A nanobody against a DUF317 domain protein

The starting design is a 114-residue nanobody modelled against a DUF317 domain-containing protein from Actinomycetes. Every verdict on binding comes from a predicted interface, so structures and outcomes alike are computed, not measured.

Target: MASTTWTTPGVFTGSGGVLTAEAGSLTGELTVRTSWDAGQAHVAVQYAGASKWCTMVGSPVPCPSAEEARSVHQCAVEAVRTRGPVPFAPWPLTPAVHRGTDEVPAHAAG

Starting design: QVQLVESGGGLVQAGGSLRLSCAASGSISSAKYMGWYRQAPGKQRELVAAIFRDGSIYYADSVKGRFTLSRDNAKNTVYLQMNSLKPEDTAVYYCNVLLDTQYWGQGTQVTVSS

This is the structural model for those sequences.
């Protein structure tokens, strides 16, 4: 069975942190979780050792398959690591800033 | 389900002002966050301003001091007051609200001429 949830612990934020719907900017060591359900990828972050999950701004992301949701997860982890106070943006809204092509291609409707 | 309709865009000279409005077809008082994105031709969409559930407000560095985000819950409307406009502010502006899921407006064009 293909996974529908991906979790990456130990993701350190950039200096500006990551924007969340519940608490604004979070900074420090986070766990990133992505779950795919009903054509959407839901991305949340949690401080290491905490129990509360915060919705990453930009989530939920339209996502037609679990395999694309895995790609969304990798983009989310990278966004947490490399972005300042700029929020994670969904497909195809993700960054053109300094990277360009390091992300796995997505079927984002445009 | 909620529909968002932006208005207030248009052509304005540099240094001018515009006020964007985003009217929602339903209540936005319980929104997890709400705000404005913009996208210039050939560029990625960027967050311009947002208010989060904890009441904190974000402004992109490029607009701080010039743009003001506000809401009127009685009118189910979110506003973006844009002052001291520059040609680089030219973009399509999209209203975005997170409730049960993300809702987006159709976009309103803002063009700032030199």

Numbering runs sequentially along each chain, without an antibody scheme. The binder's CDR2 lies along target residues 19 to 24. Its Phe52 rests on target Leu19, Thr20, Gly24 and Val57, while its Arg53 forms a backbone hydrogen bond with Ala21 and leans on Glu22. Binder Asp54 touches target Ala23, and binder Tyr58 covers Leu19 and Pro85.

In CDR1, Tyr33 sits against target Ala21 and Val57, and framework Leu47 meets target Pro87. In CDR3, Thr101 hydrogen-bonds to target Gln40, and Gln102 to the backbone of target Gly58 and Pro60. This is our first working design. Each mutant is made from the working design and compared with it.

We begin with Thr101Ser, whose predicted outcome for engagement of the target is a loss. Serine keeps the hydroxyl that bonded to target Gln40, yet the mutant finds no reliable pose. Threonine's methyl group may help hold that hydroxyl in position.

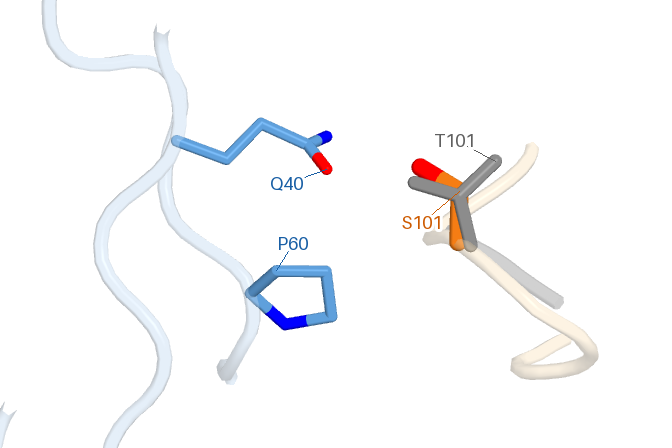
Thr101Ser overlaid on the earlier pose near target Gln40 and Pro60, with the old side chain gray, the new one orange and target residues blue. In every panel, a dashed line is a polar contact in that particular model; the description keeps to bonds found in a majority of the models.

Upon Phe52Trp and Gln102Glu together, the complex is predicted to form about as readily, but in a different pose. Trp52 keeps target Leu19, reaches Val86 and Pro87, and hydrogen-bonds to the Pro85 backbone. Glu102 leaves target residues 58 to 60 for Gly24 and Ser25. Similar outcomes can thus hide different interfaces. Neither change is kept.

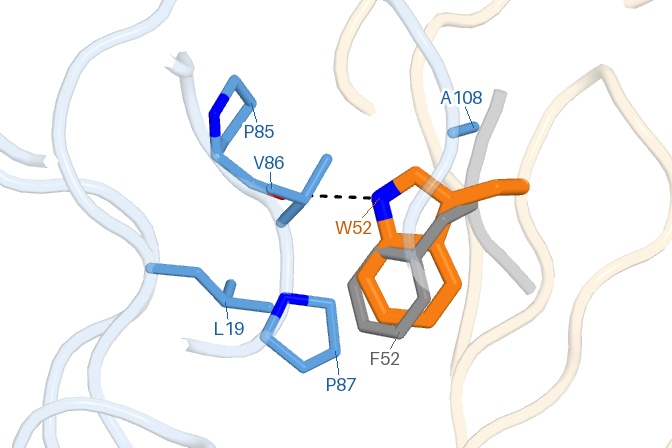
Phe52Trp near target Leu19, Pro85, Val86 and Pro87, with the old binder overlaid on the new pose.

Tyr33Asn is expected to render the binder far less potent, and no dependable pose emerges. A small polar amide probably cannot replace the ring that covered nonpolar target Ala21 and Val57.

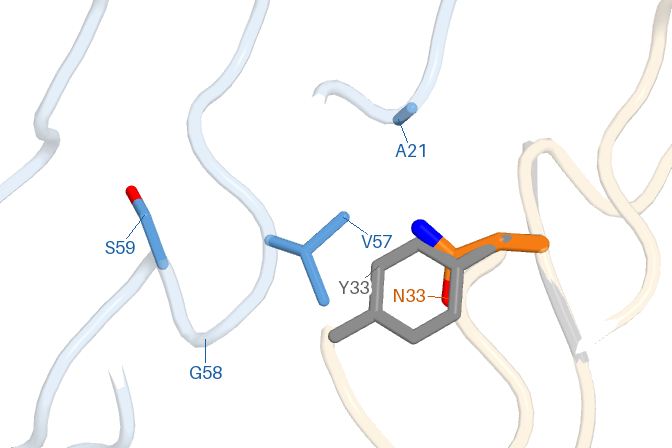
Tyr33Asn overlaid on the earlier pose near target Ala21 and Val57.

The computed outcome of Asp54Thr with Tyr58Val is a large loss, without a settled pose. Threonine removes a charge beside target Ala23, and valine is much shorter than the ring that spanned Leu19 and Pro85. Either CDR2 change could be responsible.

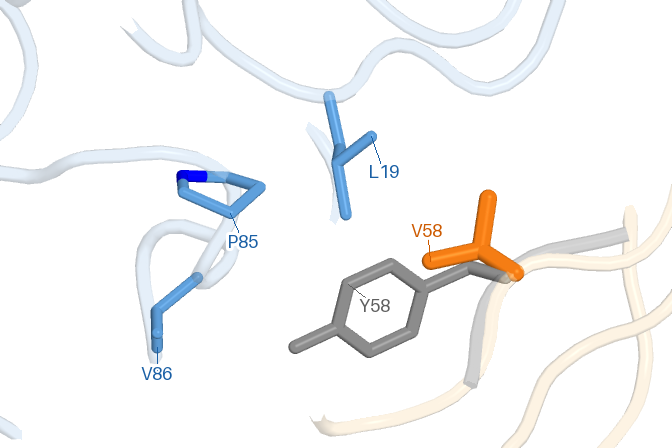
Tyr58Val overlaid on the earlier pose near target Leu19 and Pro85.

Upon Ser56Tyr and Tyr58Gln, the modelled complex forms far less readily and has no trustworthy pose. A bulky ring replaces a serine that only grazed target Gly24, while a polar chain replaces the ring on Leu19 and Pro85. Crowding and lost nonpolar contact are both plausible.

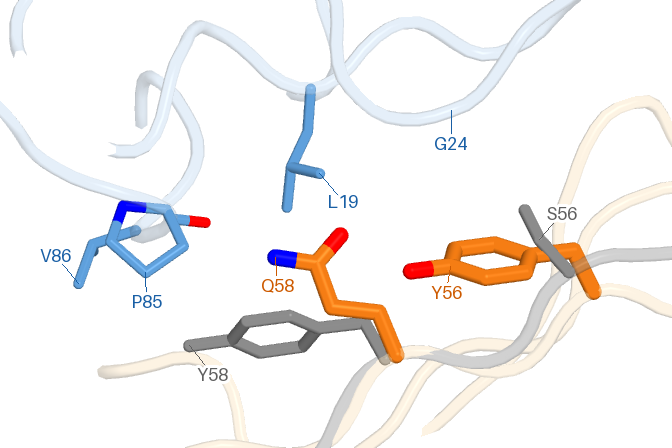
Ser56Tyr and Tyr58Gln overlaid on the earlier pose near target Leu19, Gly24 and Pro85.

Arg53Gly is predicted to make the binder far more potent, and it enters the working design. The side-chain contact with target Glu22 goes, but the backbone bond to Ala21 survives. As the pose shifts, binder Asp54 gains a backbone bond with Glu22, and Leu98 in CDR3 settles on target Thr55. Binder Phe52 leaves Val57, and Tyr58 leaves Leu19 and Pro85.

Arginine beside glutamate looks attractive on paper. Glycine's small size and flexibility, however, may let the two backbones fit together more closely.

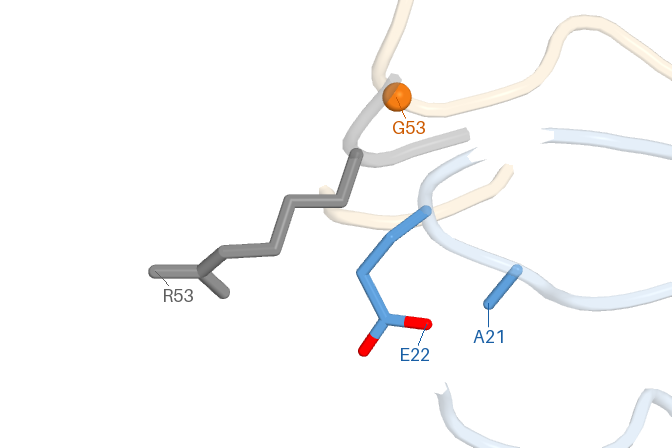
Arg53Gly beside target Ala21 and Glu22.

For Phe52Leu with Gly53Val, the predicted outcome is a loss. Phe52 had been touching target Leu19, Thr20, Ala21 and Gly24, and leucine retains only Ala21. Val53 keeps the backbone bond and rests on Ala21 and Glu22.

In the shifted pose, binder Tyr33 bonds to the target Gly58 backbone and binder Tyr58 regains Leu19. However, Asp54 loses target Glu22 and Ala23, and Leu98 loses Thr55. The pair seems to undo the fit gained with glycine.

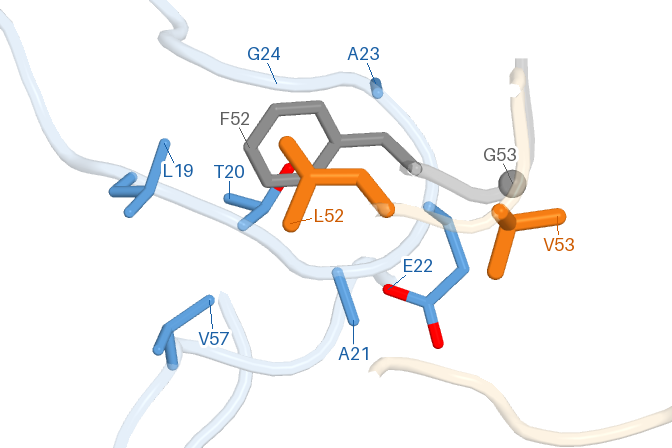
Phe52Leu and Gly53Val along target residues Leu19 to Gly24.

Upon Gly53Ser and Leu98Gln, the complex is expected to form far less readily, with no clear pose. Serine may constrain the backbone that bonded to target Ala21, and glutamine puts a polar group where leucine lay on Thr55. We cannot separate the two effects.

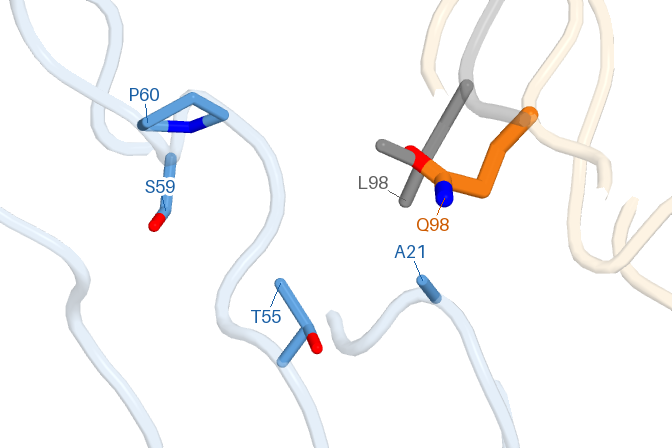
Leu98Gln near target Ala21, Thr55, Ser59 and Pro60.

Met34Ile with Tyr58Trp is predicted to render the binder more potent, and both changes are carried forward. Position 34, which usually points into the nanobody core, has no lasting target contact before or after. Tyr58 also had none, and in the shifted pose Trp58 just brushes target Pro85. These contacts explain little, and neither change can be credited alone.

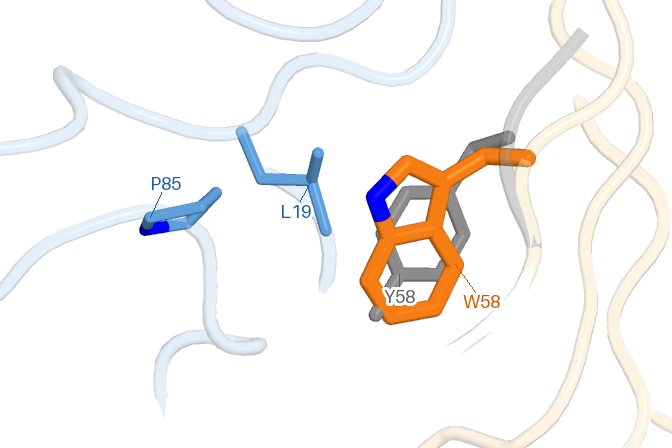
Tyr58Trp near target Leu19 and Pro85.

The modelled outcome of Gly53Asp with Leu98Val is a large loss, and the pose becomes uncertain. Aspartate brings a negative charge near target Glu22, at the position that bonded to Ala21. Valine shortens the side chain that reached Thr55. Either could hurt.

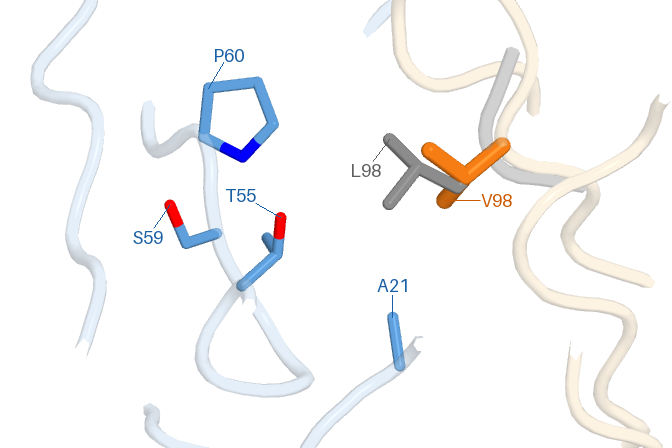
Leu98Val overlaid on the earlier pose near target Ala21 and Thr55.

Upon Gln102Glu alone, the complex is predicted to form far less readily. The bonds to the backbone of target Gly58 and Pro60 give way to a glancing touch on Pro60, and the shift pulls binder Leu98 off Thr55. Glutamate cannot donate hydrogen bonds as an amide does, which probably matters in this pose. Its earlier, neutral result came with Trp52 and a different pose.

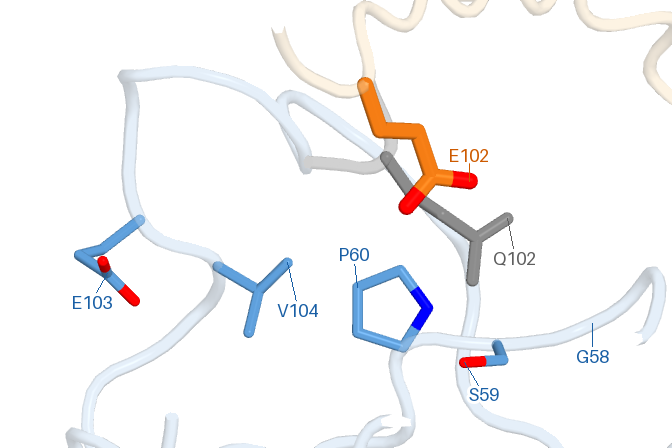
Gln102Glu near target Gly58, Ser59 and Pro60.

Thr101Ser, now made in the current working design, is expected to leave the binder less potent. The pose shifts, and the hydrogen bond to target Gln40 fades to a faint contact. A hydroxyl alone again appears insufficient.

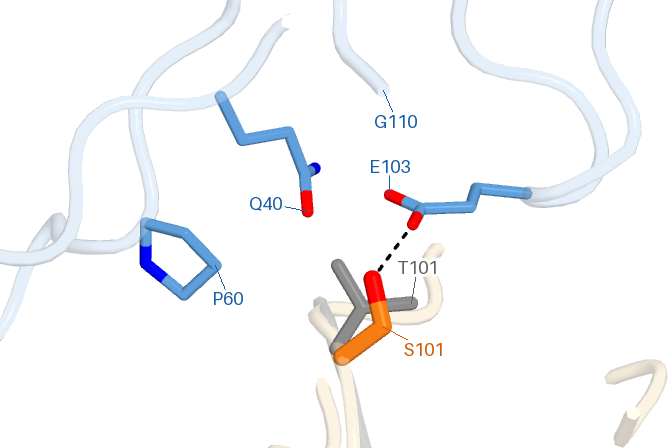
Thr101Ser near target Gln40 and Pro60.

The predicted outcome of Gln102Asn is essentially no change. The shorter amide bonds to the backbone of target Ser59 instead of Gly58 and Pro60, suggesting that this loop offers an amide alternative partners. The working design keeps glutamine.

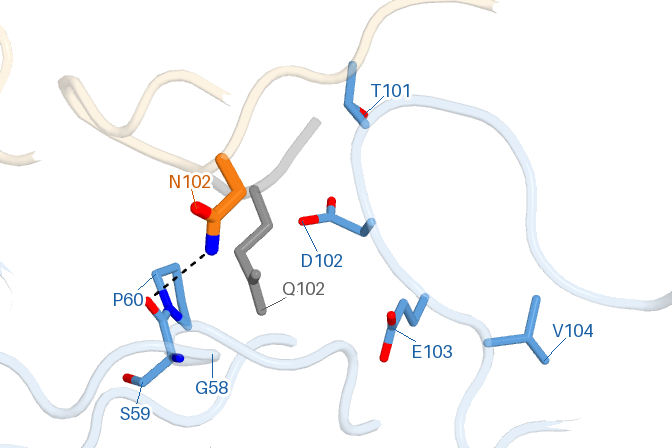
Gln102Asn near target Gly58, Ser59 and Pro60.

Upon Asp54Lys, the computed complex forms far less readily and lacks a reliable pose. Aspartate's bond to target Glu22 ran through the backbone, so the contact does not explain the loss directly. Perhaps its side chain stabilizes the CDR2 turn, as aspartates often do. A positive charge near Glu22 is evidently no guarantee of a predicted gain.

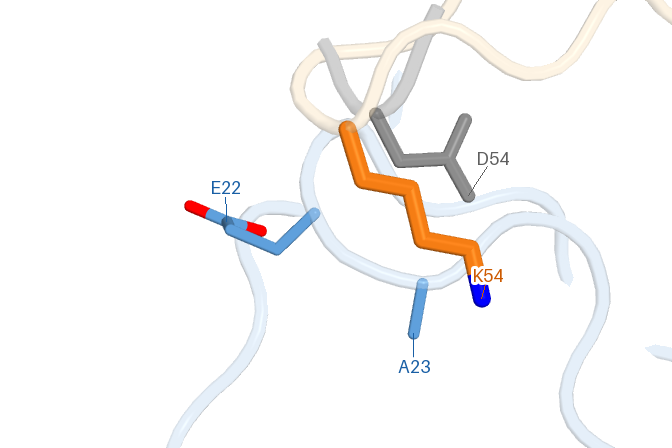
Asp54Lys beside target Glu22 and Ala23.

Gln102Met is predicted to make the binder far less potent, with no convincing pose. Methionine is about as long as glutamine but has no amide to offer the backbone of target Gly58 and Pro60. Together with the glutamate and asparagine results, this points to hydrogen-bond donation mattering more than length.

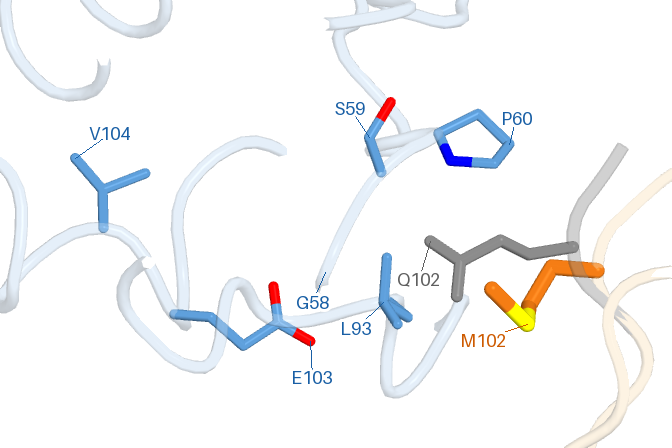
Gln102Met near target Gly58, Ser59 and Pro60.

For Leu98Val alone, the expected outcome is a large loss. The pose shifts, and valine holds no consistent contact where leucine lay on target Thr55, presumably because it is too short. This change could account for the earlier loss with Gly53Asp, so that pair tells us little about position 53.

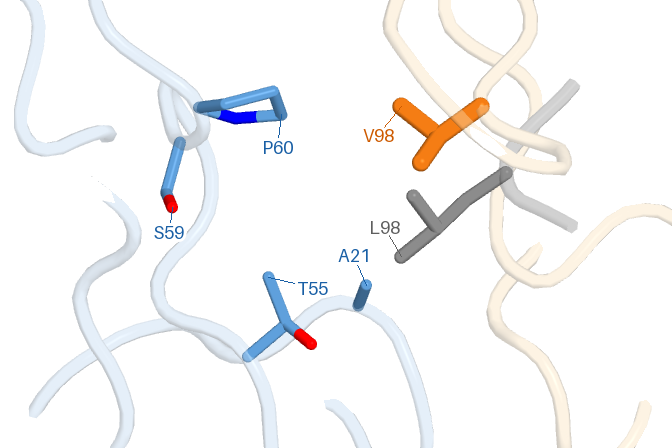
Leu98Val near target Ala21, Thr55, Ser59 and Pro60.

Upon Tyr33His, the modelled complex forms less readily. Histidine still lies on target Ala21 and Val57, and binder Phe52 even gains Thr20, so the contacts alone do not show why. A smaller, more polar ring may cover the patch less well, which also fits the larger loss with asparagine.

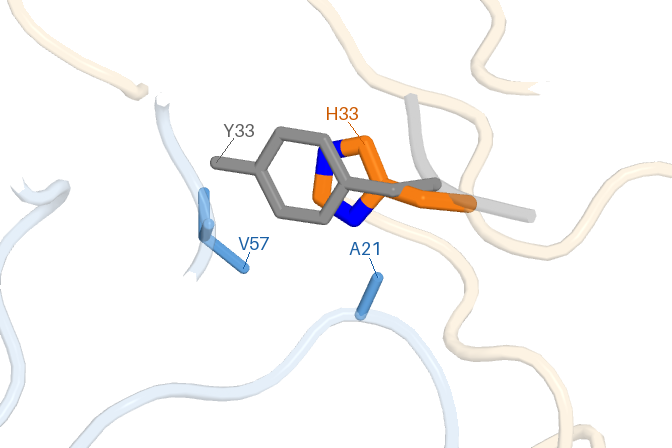
Tyr33His against target Ala21 and Val57.

Thr101Gln is predicted to render the binder less potent. The longer side chain loses the hydrogen bond and only skims target Gln40 and Pro60, while the shifted pose separates binder Leu98 from Thr55. With both serine and glutamine falling short, threonine's compact, branched shape seems to matter.

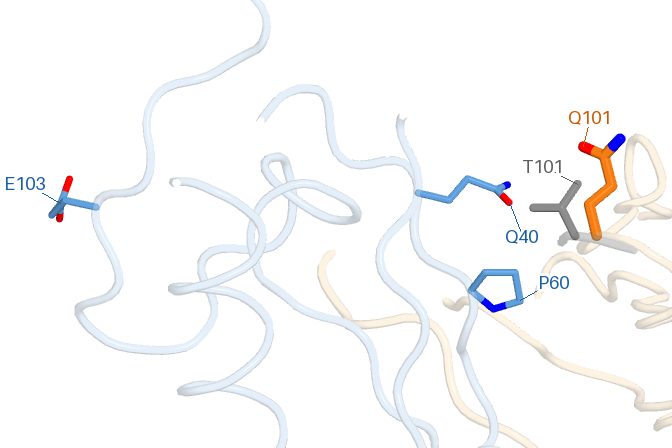
Thr101Gln near target Gln40 and Pro60.

The best design overall carries Met34Ile, Arg53Gly and Tyr58Trp. It is predicted to bind far better than the starting design, although its modelled interface is only moderately confident.

Final design: QVQLVESGGGLVQAGGSLRLSCAASGSISSAKYIGWYRQAPGKQRELVAAIFGDGSIWYADSVKGRFTLSRDNAKNTVYLQMNSLKPEDTAVYYCNVLLDTQYWGQGTQVTVSS

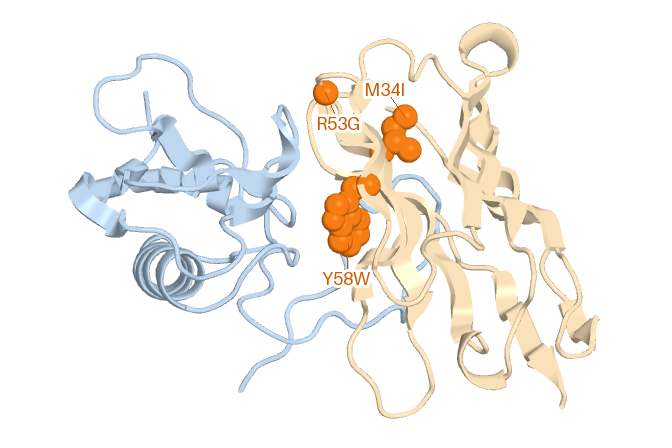
The final complex, with the target pale blue, the binder pale orange and the side chains that differ from the start as orange spheres.

What does this target want? The predictions favor a CDR2 that pairs backbone to backbone with target Ala21 and Glu22, using glycine at binder position 53 and aspartate at 54. Beside it, they favor aromatic cover, with binder Tyr33 on target Ala21 and Val57, and Phe52 on Leu19, Ala21 and Gly24, although position 52 was never changed alone. In CDR3 they favor leucine at 98 to reach target Thr55, threonine at 101 to bond with Gln40, and an amide, glutamine or asparagine, at 102 for the backbone of target residues 58 to 60.

Framework Tyr37 and Leu47 on target Pro87, and Arg45 on target Leu93, complete the interface but are untested. Ile34 and Trp58 are supported only as a pair. In this pose, the predictions argue against smaller polar residues at binder position 33, arginine at 53, lysine at 54, valine at 98, serine or glutamine at 101, and glutamate or methionine at 102.